Designing a minibinder for a bacterial DUF4365 domain-containing protein

The binder covers a patch of strands and flanking loops on this DUF4365 domain-containing protein. The strands present aromatic and aliphatic side chains, while the loops offer polar groups, acidic residues and a phenylalanine.

Target: MFKNVSSKQKGSVIENRAVELITLGSDGQLTCYLPQSDDDGIDIIVNKKGHFQSLYLQVKSRFALNGNQFIQNVGISTFSSHESFYLLFFYFNTRTLEIECVWLIPSMEFEQLAYLKKAGATYKEFYRFSANPYSDNNQWSKFRYDKTALGNKLLSLLP

Starting binder: DKEIKKREKEIKKLIKKFIKKHKKKFPGVTERDVDEVAEFHAKMRSPDKQIIKILKFILKNMQ

Folding the sequences together gives this model.
Amino acid sequence: MFKNVSSKQKGSVIENRAVELITLGSDGQLTCYLPQSDDDGIDIIVNKKGHFQSLYLQVKSRFALNGNQFIQNVGISTFSSHESFYLLFFYFNTRTLEIECVWLIPSMEFEQLAYLKKAGATYKEFYRFSANPYSDNNQWSKFRYDKTALGNKLLSLLP
Amino acid sequence: DKEIKKREKEIKKLIKKFIKKHKKKFPGVTERDVDEVAEFHAKMRSPDKQIIKILKFILKNMQ
Repeated sequence: MFKNVSSKQKGSVIENRAVELITLGSDGQLTCYLPQSDDDGIDIIVNKKGHFQSLYLQVKSRFALNGNQFIQNVGISTFSSHESFYLLFFYFNTRTLEIECVWLIPSMEFEQLAYLKKAGATYKEFYRFSANPYSDNNQWSKFRYDKTALGNKLLSLLP
Repeated sequence: DKEIKKREKEIKKLIKKFIKKHKKKFPGVTERDVDEVAEFHAKMRSPDKQIIKILKFILKNMQ
């Protein structure tokens, strides 16, 4: 489905949906900035009005599962472990055009929990995330949220 | 690590220069706030241009 929708277009759709969810879910208290840079792994900056402190998000999405697993690779060159940096993963349901669920993962936890694939001759080092989105009993379940809770959760992470 | 620490110092100077230019619009920003932001962008290898865009966003949102 969506055979003529490019990976770049899919990314843009998801980033726009993220802005909607964050803005509405925080009751307008959070503002989002989309730097639209491909270079550094920062896709959305989230800021509370009147504050200098921000949260920085790398956004990934899948429109289908591998079997029953949602899988994401995160390149080491676009990742750093830092208290202000979070990974935001969206599982998008193409039949309903709805976000099925999200994972909001502190980078410090992601660094500890994700499978690290060491660099080889033909590829660079990356982290792998794999989770059944319908299971409550895996190491990633505590970072999974309903889409409607995302904004409030992000708001709670800013003083 | 040595290269990241050098970049961190460069980014601190960049941020301080930006804040000084817009001082009345950045009330309450501490040295620790600047340190944390610089450390993050050094680790992420953010280019100066990107850091300035982010600072402009924050500035706009502080008003």

At the start, binder helix 2 lies against target Ile42, Tyr56, His82 and Phe85, and helix 3 covers target Thr31, Tyr33, Ile45 and Asn47. Several binder side chains surround target Phe52. All complexes here are modeled, so structures and binding outcomes are predictions, not measurements. Each trial changes the current lead, initially the starting binder.

1. Q: Keep, cut or indifferent: Gln50Glu with Lys53Arg? A: Keep; predicted binding improves, making this the current lead. Both original helix 3 residues only graze the target. Glu50 hydrogen-bonds to target Tyr33 and the backbone of Gln36 and Ser37, while Arg53 rests against target Gln36. A carboxylate plausibly suits these hydrogen-bond donors.

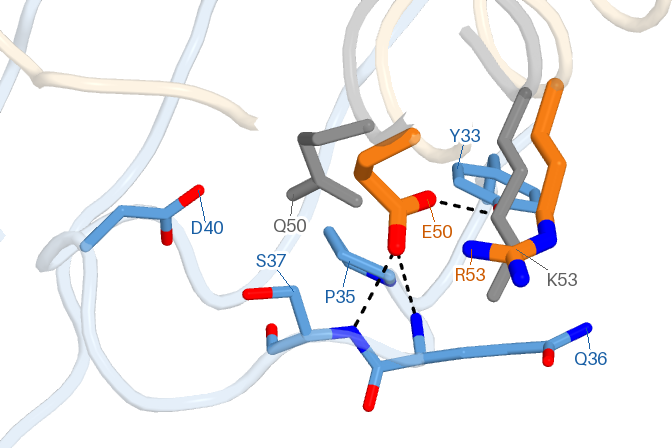
Gln50Glu and Lys53Arg, old side chains gray and new orange, with target Tyr33, Gln36 and Ser37 in blue. Dashes in these pictures mark polar contacts in a single prediction; the description keeps to bonds found in a majority of the models.

2. Q: Is Val29Glu with Phe57Leu better, worse or a tie? A: Far worse, by prediction. Loop residue Val29 touches target Phe52, and Phe57 in helix 3 spans target Thr31, Cys32, Tyr33, Ile45 and Asn47. The variant cannot be placed reliably; added charge and a lost ring may spoil both patches.

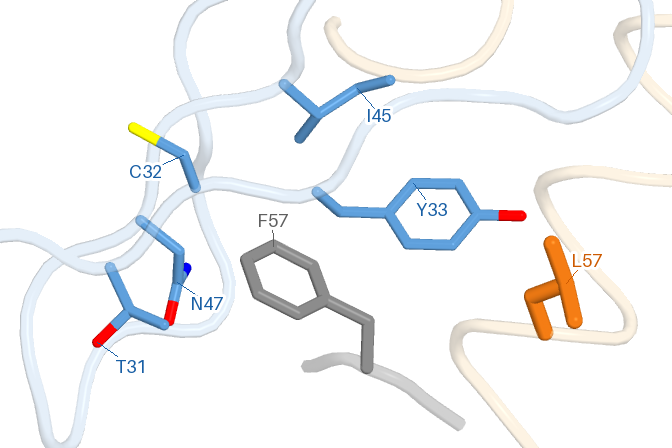
Phe57Leu overlaid on the earlier pose, near target Tyr33 and Ile45.

3. Q: Would Ser46Lys and Gln63Asp tighten or loosen the grip? A: Loosen it sharply, the prediction says. Loop residue Lys46 gains a salt bridge to target Asp40, and terminal position 63 still makes no lasting contact. Binder Glu50, however, loses target Tyr33, which may outweigh the new bridge.

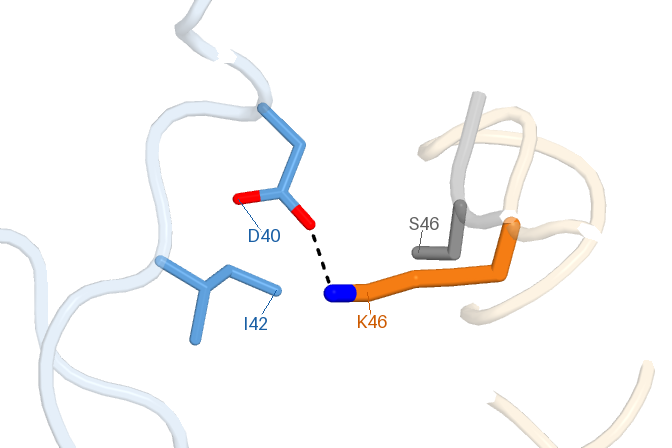
Ser46Lys beside target Asp40 and Ile42.

4. Q: What is the call on Phe40Ile, His41Leu, Met44His and Arg53Lys? A: Keep; modeled binding improves, and all four enter the current lead. In helix 2, His44 retains methionine's contact with target Ile42 and Phe85 and adds hydrogen bonds to target Ser80 and the Asp40 backbone. Ile40 still meets target Tyr56, His82 and Phe85, while Leu41 and Lys53 make only faint contact. Histidine's polar ring may suit this mixed surface, though no change is isolated.

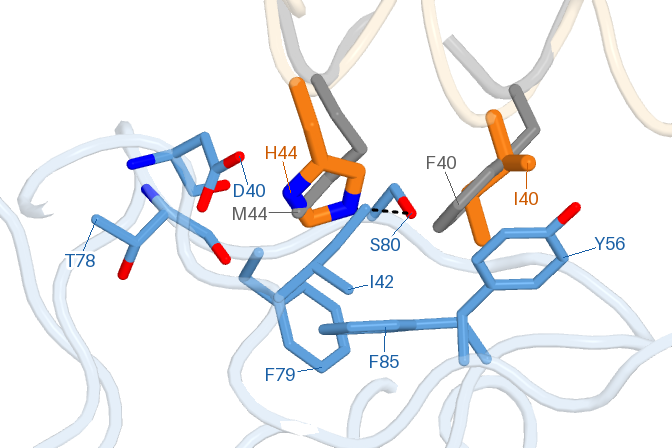
Met44His and Phe40Ile among target Asp40, Tyr56, Ser80 and Phe85.

5. Q: Which tag fits Lys43Leu with Phe57Leu: better, worse or tie? A: Worse, by a large predicted margin. Leu43 in helix 2 adds contact with target His82, but Leu57 keeps only target Tyr33 from phenylalanine's broad footprint. Leucine probably cannot cover the strands as a flat ring does.

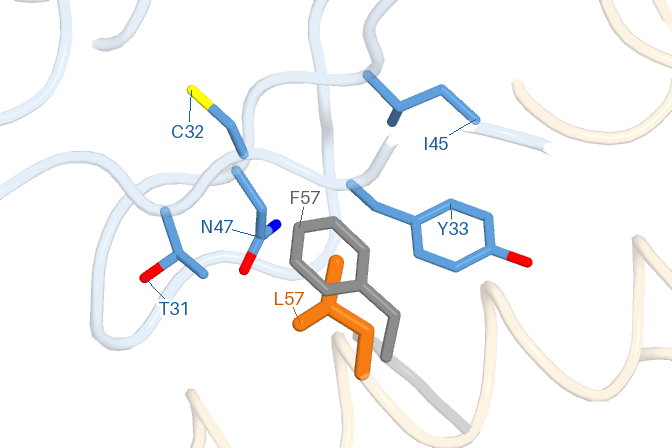
Phe57Leu facing target Thr31, Tyr33, Ile45 and Asn47.

6. Q: Do Ile40Val, Glu50Trp, Phe57Glu and Asn61Trp tighten or loosen the hold? A: They are predicted to loosen it greatly. No dependable pose emerges. In the current lead, helix 3 residue Asn61 hydrogen-bonds to target Thr31 and Asn47. Bulky tryptophans may disrupt those bonds and Glu50's, while Glu57 puts charge where a ring packs.

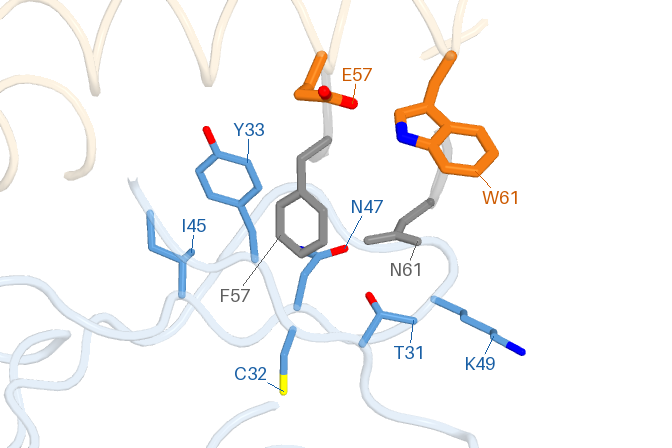
Asn61Trp and Phe57Glu superimposed on the earlier pose, by target Thr31, Tyr33 and Asn47.

7. Q: Keep, cut or indifferent: Glu39Arg, Ile40Leu, Leu41Arg and Lys43Leu? A: Cut; computed binding worsens greatly. These helix 2 changes replace Glu39, which hydrogen-bonds to target His82, and put a charge near target Ile42 and Tyr56. Either could hurt, but the variant's placement is too uncertain to tell.

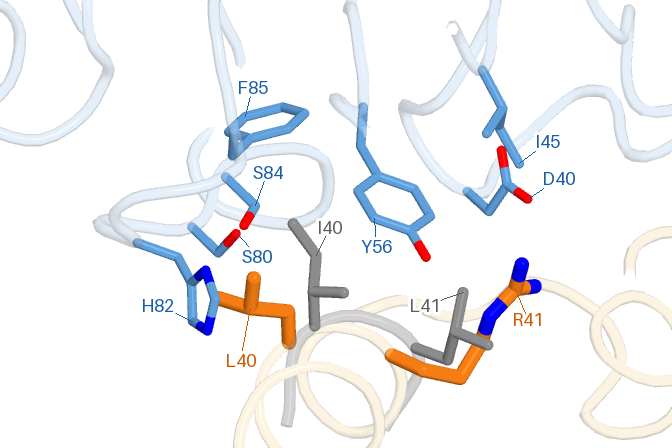
Ile40Leu and Leu41Arg set on the earlier pose, near target Tyr56, His82 and Phe85.

8. Q: Better, worse or tie for Ile15Leu with Ile40Met? A: Much worse in the prediction. Ile15 in helix 1 merely brushes target Phe52, whereas Ile40 nestles against target Tyr56, His82 and Phe85. Flexible methionine might fit those rings less well, though there is no trustworthy complex to check.

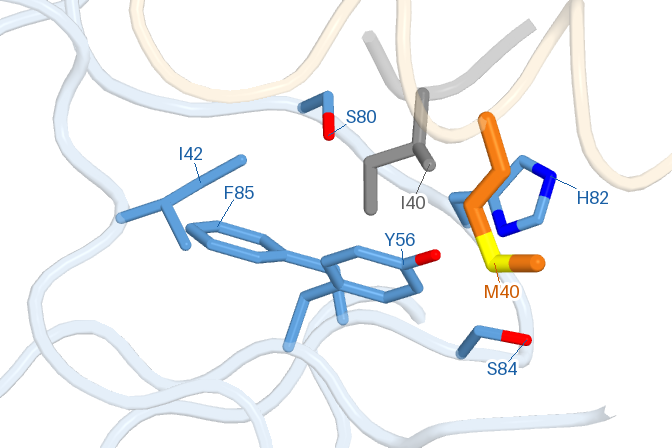
Ile40Met overlaid on the earlier pose, among target Tyr56, His82 and Phe85.

9. Q: Would Asp33Phe, Glu36Ala, Glu50Met and Asn61Ser tighten or loosen the grip? A: Expect it to loosen greatly. In helix 2, Asp33 touches target Phe52 and Glu36 touches target His82. The variant's pose is unresolved, but Met50 lacks glutamate's hydrogen-bonding oxygens, and Ser61 may be too short to bridge target Thr31 and Asn47.

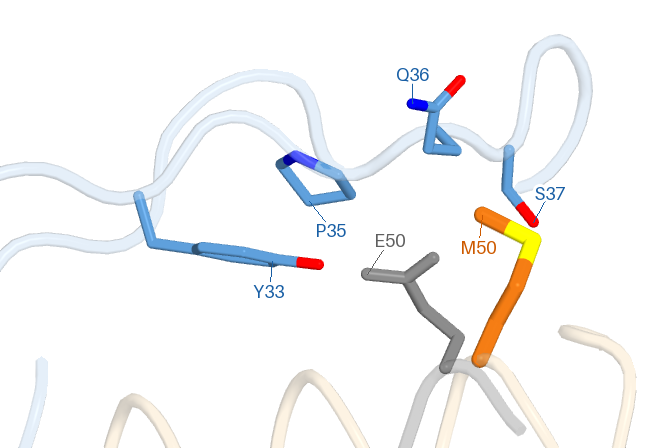
Glu50Met placed on the earlier pose, beside target Tyr33, Pro35 and Gln36.

10. Q: What is the call on Glu36Arg, His44Asn, Ile54Ala and Asn61Gln? A: Cut; predicted binding falls steeply. Arg36 gains a salt bridge to target Glu83, but Asn44 loses target Phe79 and Phe85, and Ala54 in helix 3 scarcely reaches target Tyr33 and Ile45. Gln61 drops the hydrogen bond to target Asn47, and Glu50 the one to target Tyr33. These losses seem to outweigh the improved charge pairing.

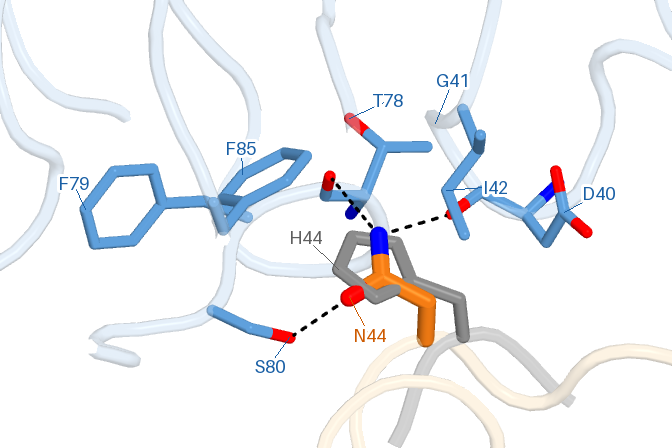
His44Asn among target Asp40, Thr78, Ser80 and Phe85.

11. Q: Is the Val29Met, Glu50Asn, Ile54Thr and Phe57Ile variant better, worse or a tie? A: Far worse, as computed. The three helix 3 positions all contact target Tyr33 in the current lead. Smaller replacements may leave that ring poorly covered, although their own contacts remain uncertain.

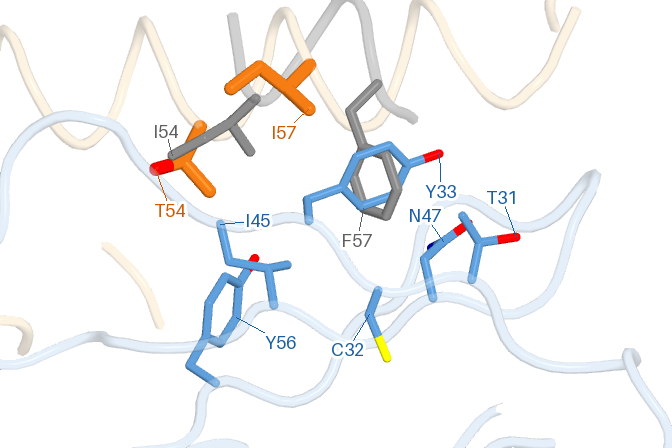
Phe57Ile and Ile54Thr near target Tyr33, Ile45 and Asn47.

12. Q: Do Ile40Phe, Leu41Met, Lys53Glu and Met62Gln tighten or loosen the hold? A: The modeled hold loosens greatly. No clear binding arrangement appears. Gln62 makes the helix 3 position facing target His51 and Phe52 polar, which may cost packing. Phe40 is accommodated in the starting binder, so its size alone is an unconvincing explanation.

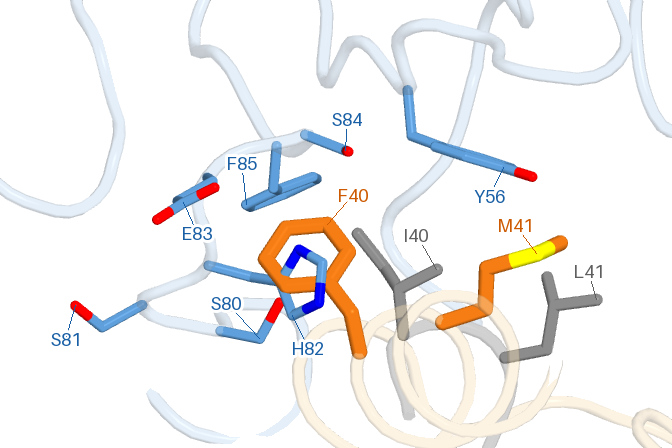
Ile40Phe and Leu41Met superimposed on the earlier pose, by target Tyr56, His82 and Phe85.

13. Q: Keep, cut or indifferent: Phe57Ile with Met62Ile? A: Cut; expected binding is much weaker. Isoleucine stays hydrophobic but branches near the backbone, so it may match neither Phe57's spread over the target strands nor Met62's reach to target His51 and Phe52. Without a reliable pose, this remains a guess.

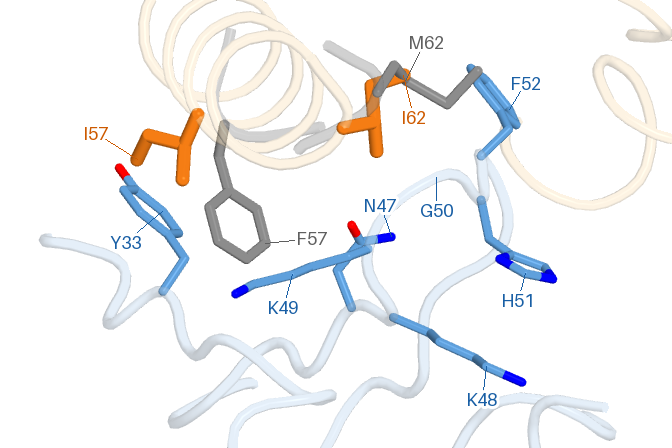
Phe57Ile and Met62Ile set on the earlier pose, near target Tyr33, His51 and Phe52.

14. Q: Which tag fits Glu36Met with Lys53Arg: better, worse or tie? A: Better, by prediction; both join the current lead. Met36 lies against target His82 and Glu83, probably relieving repulsion between two glutamates. Where lysine hardly engages, Arg53 hydrogen-bonds to target Tyr33 and leans on target Gln36. Either change could contribute.

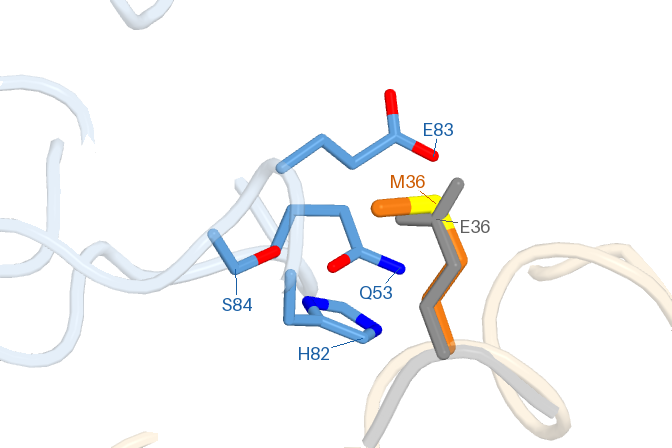
Glu36Met beside target His82 and Glu83.

15. Q: Would Ile40Val and Glu50Leu tighten or loosen the grip? A: Loosen it severely, the prediction says. Valine offers less bulk to target Tyr56, His82 and Phe85, and leucine cannot reproduce Glu50's hydrogen bonds to target Tyr33, Gln36 and Ser37. Both are plausible costs, though the variant's position is undetermined.

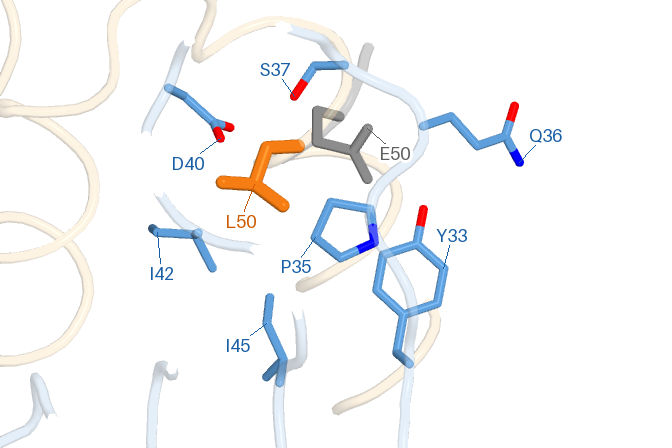
Glu50Leu overlaid on the earlier pose, by target Tyr33, Gln36 and Ser37.

16. Q: What is the call on Phe26Tyr, Val34Ala, Leu41Gln and His44Gln? A: Cut; computed binding drops sharply. Loop residue Tyr26 keeps target Phe52, Ala34 in helix 2 loses a glancing contact with it, and Gln41 stays peripheral. Gln44 still hydrogen-bonds to target Ser80 but leaves target Asp40 and Phe79, while Arg53 loses its bond to target Tyr33. Glutamine may replace histidine's polarity without matching its shape.

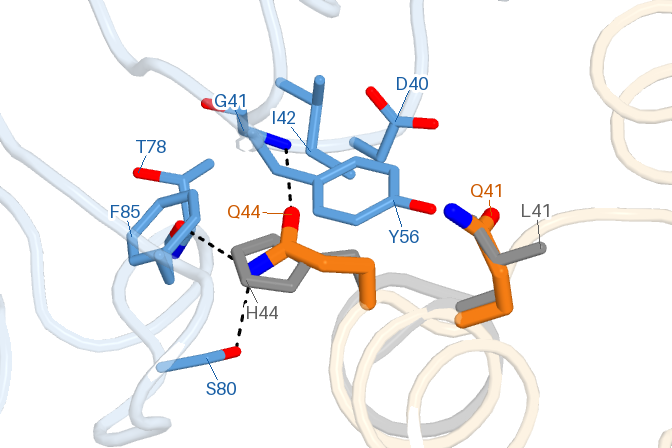
His44Gln and Leu41Gln among target Gly41, Ile42, Ser80 and Phe85.

The best design comes from trial 14, builds on trials 1 and 4, and is predicted to bind far better than the start. Its net changes are Glu36Met, Phe40Ile, His41Leu, Met44His, Gln50Glu and Lys53Arg.

Final binder: DKEIKKREKEIKKLIKKFIKKHKKKFPGVTERDVDMVAEILAKHRSPDKEIIRILKFILKNMQ

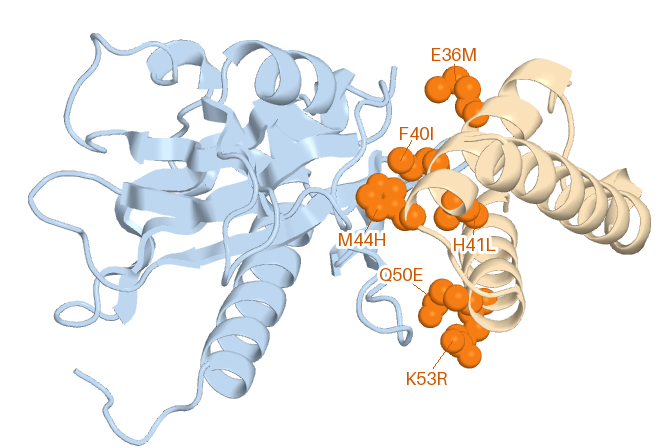
The final complex, target pale blue and binder pale orange, with side chains that differ from the start as orange spheres.

Because every trial combines changes, preferences at single positions are inferences. On binder helix 3, the predictions favor a broad aromatic Phe57 and hydrophobic Ile54 over target Tyr33 and Ile45. Hydrogen-bonding residues flank them: Glu50 and Arg53 for target Tyr33, and Asn61 for target Thr31 and Asn47. On helix 2, they favor Ile40 against the target's rings, His44 for both packing and hydrogen bonds, and uncharged Met36 beside target Glu83. Binder Ile19, Phe26, Val29, Val37, Ile58 and Met62 give target Phe52 a hydrophobic cradle.

The predictions argue against replacing the binder's rings at 44 and 57, shrinking position 54, making position 50 nonpolar, or gaining a salt bridge at the expense of existing packing and hydrogen bonds.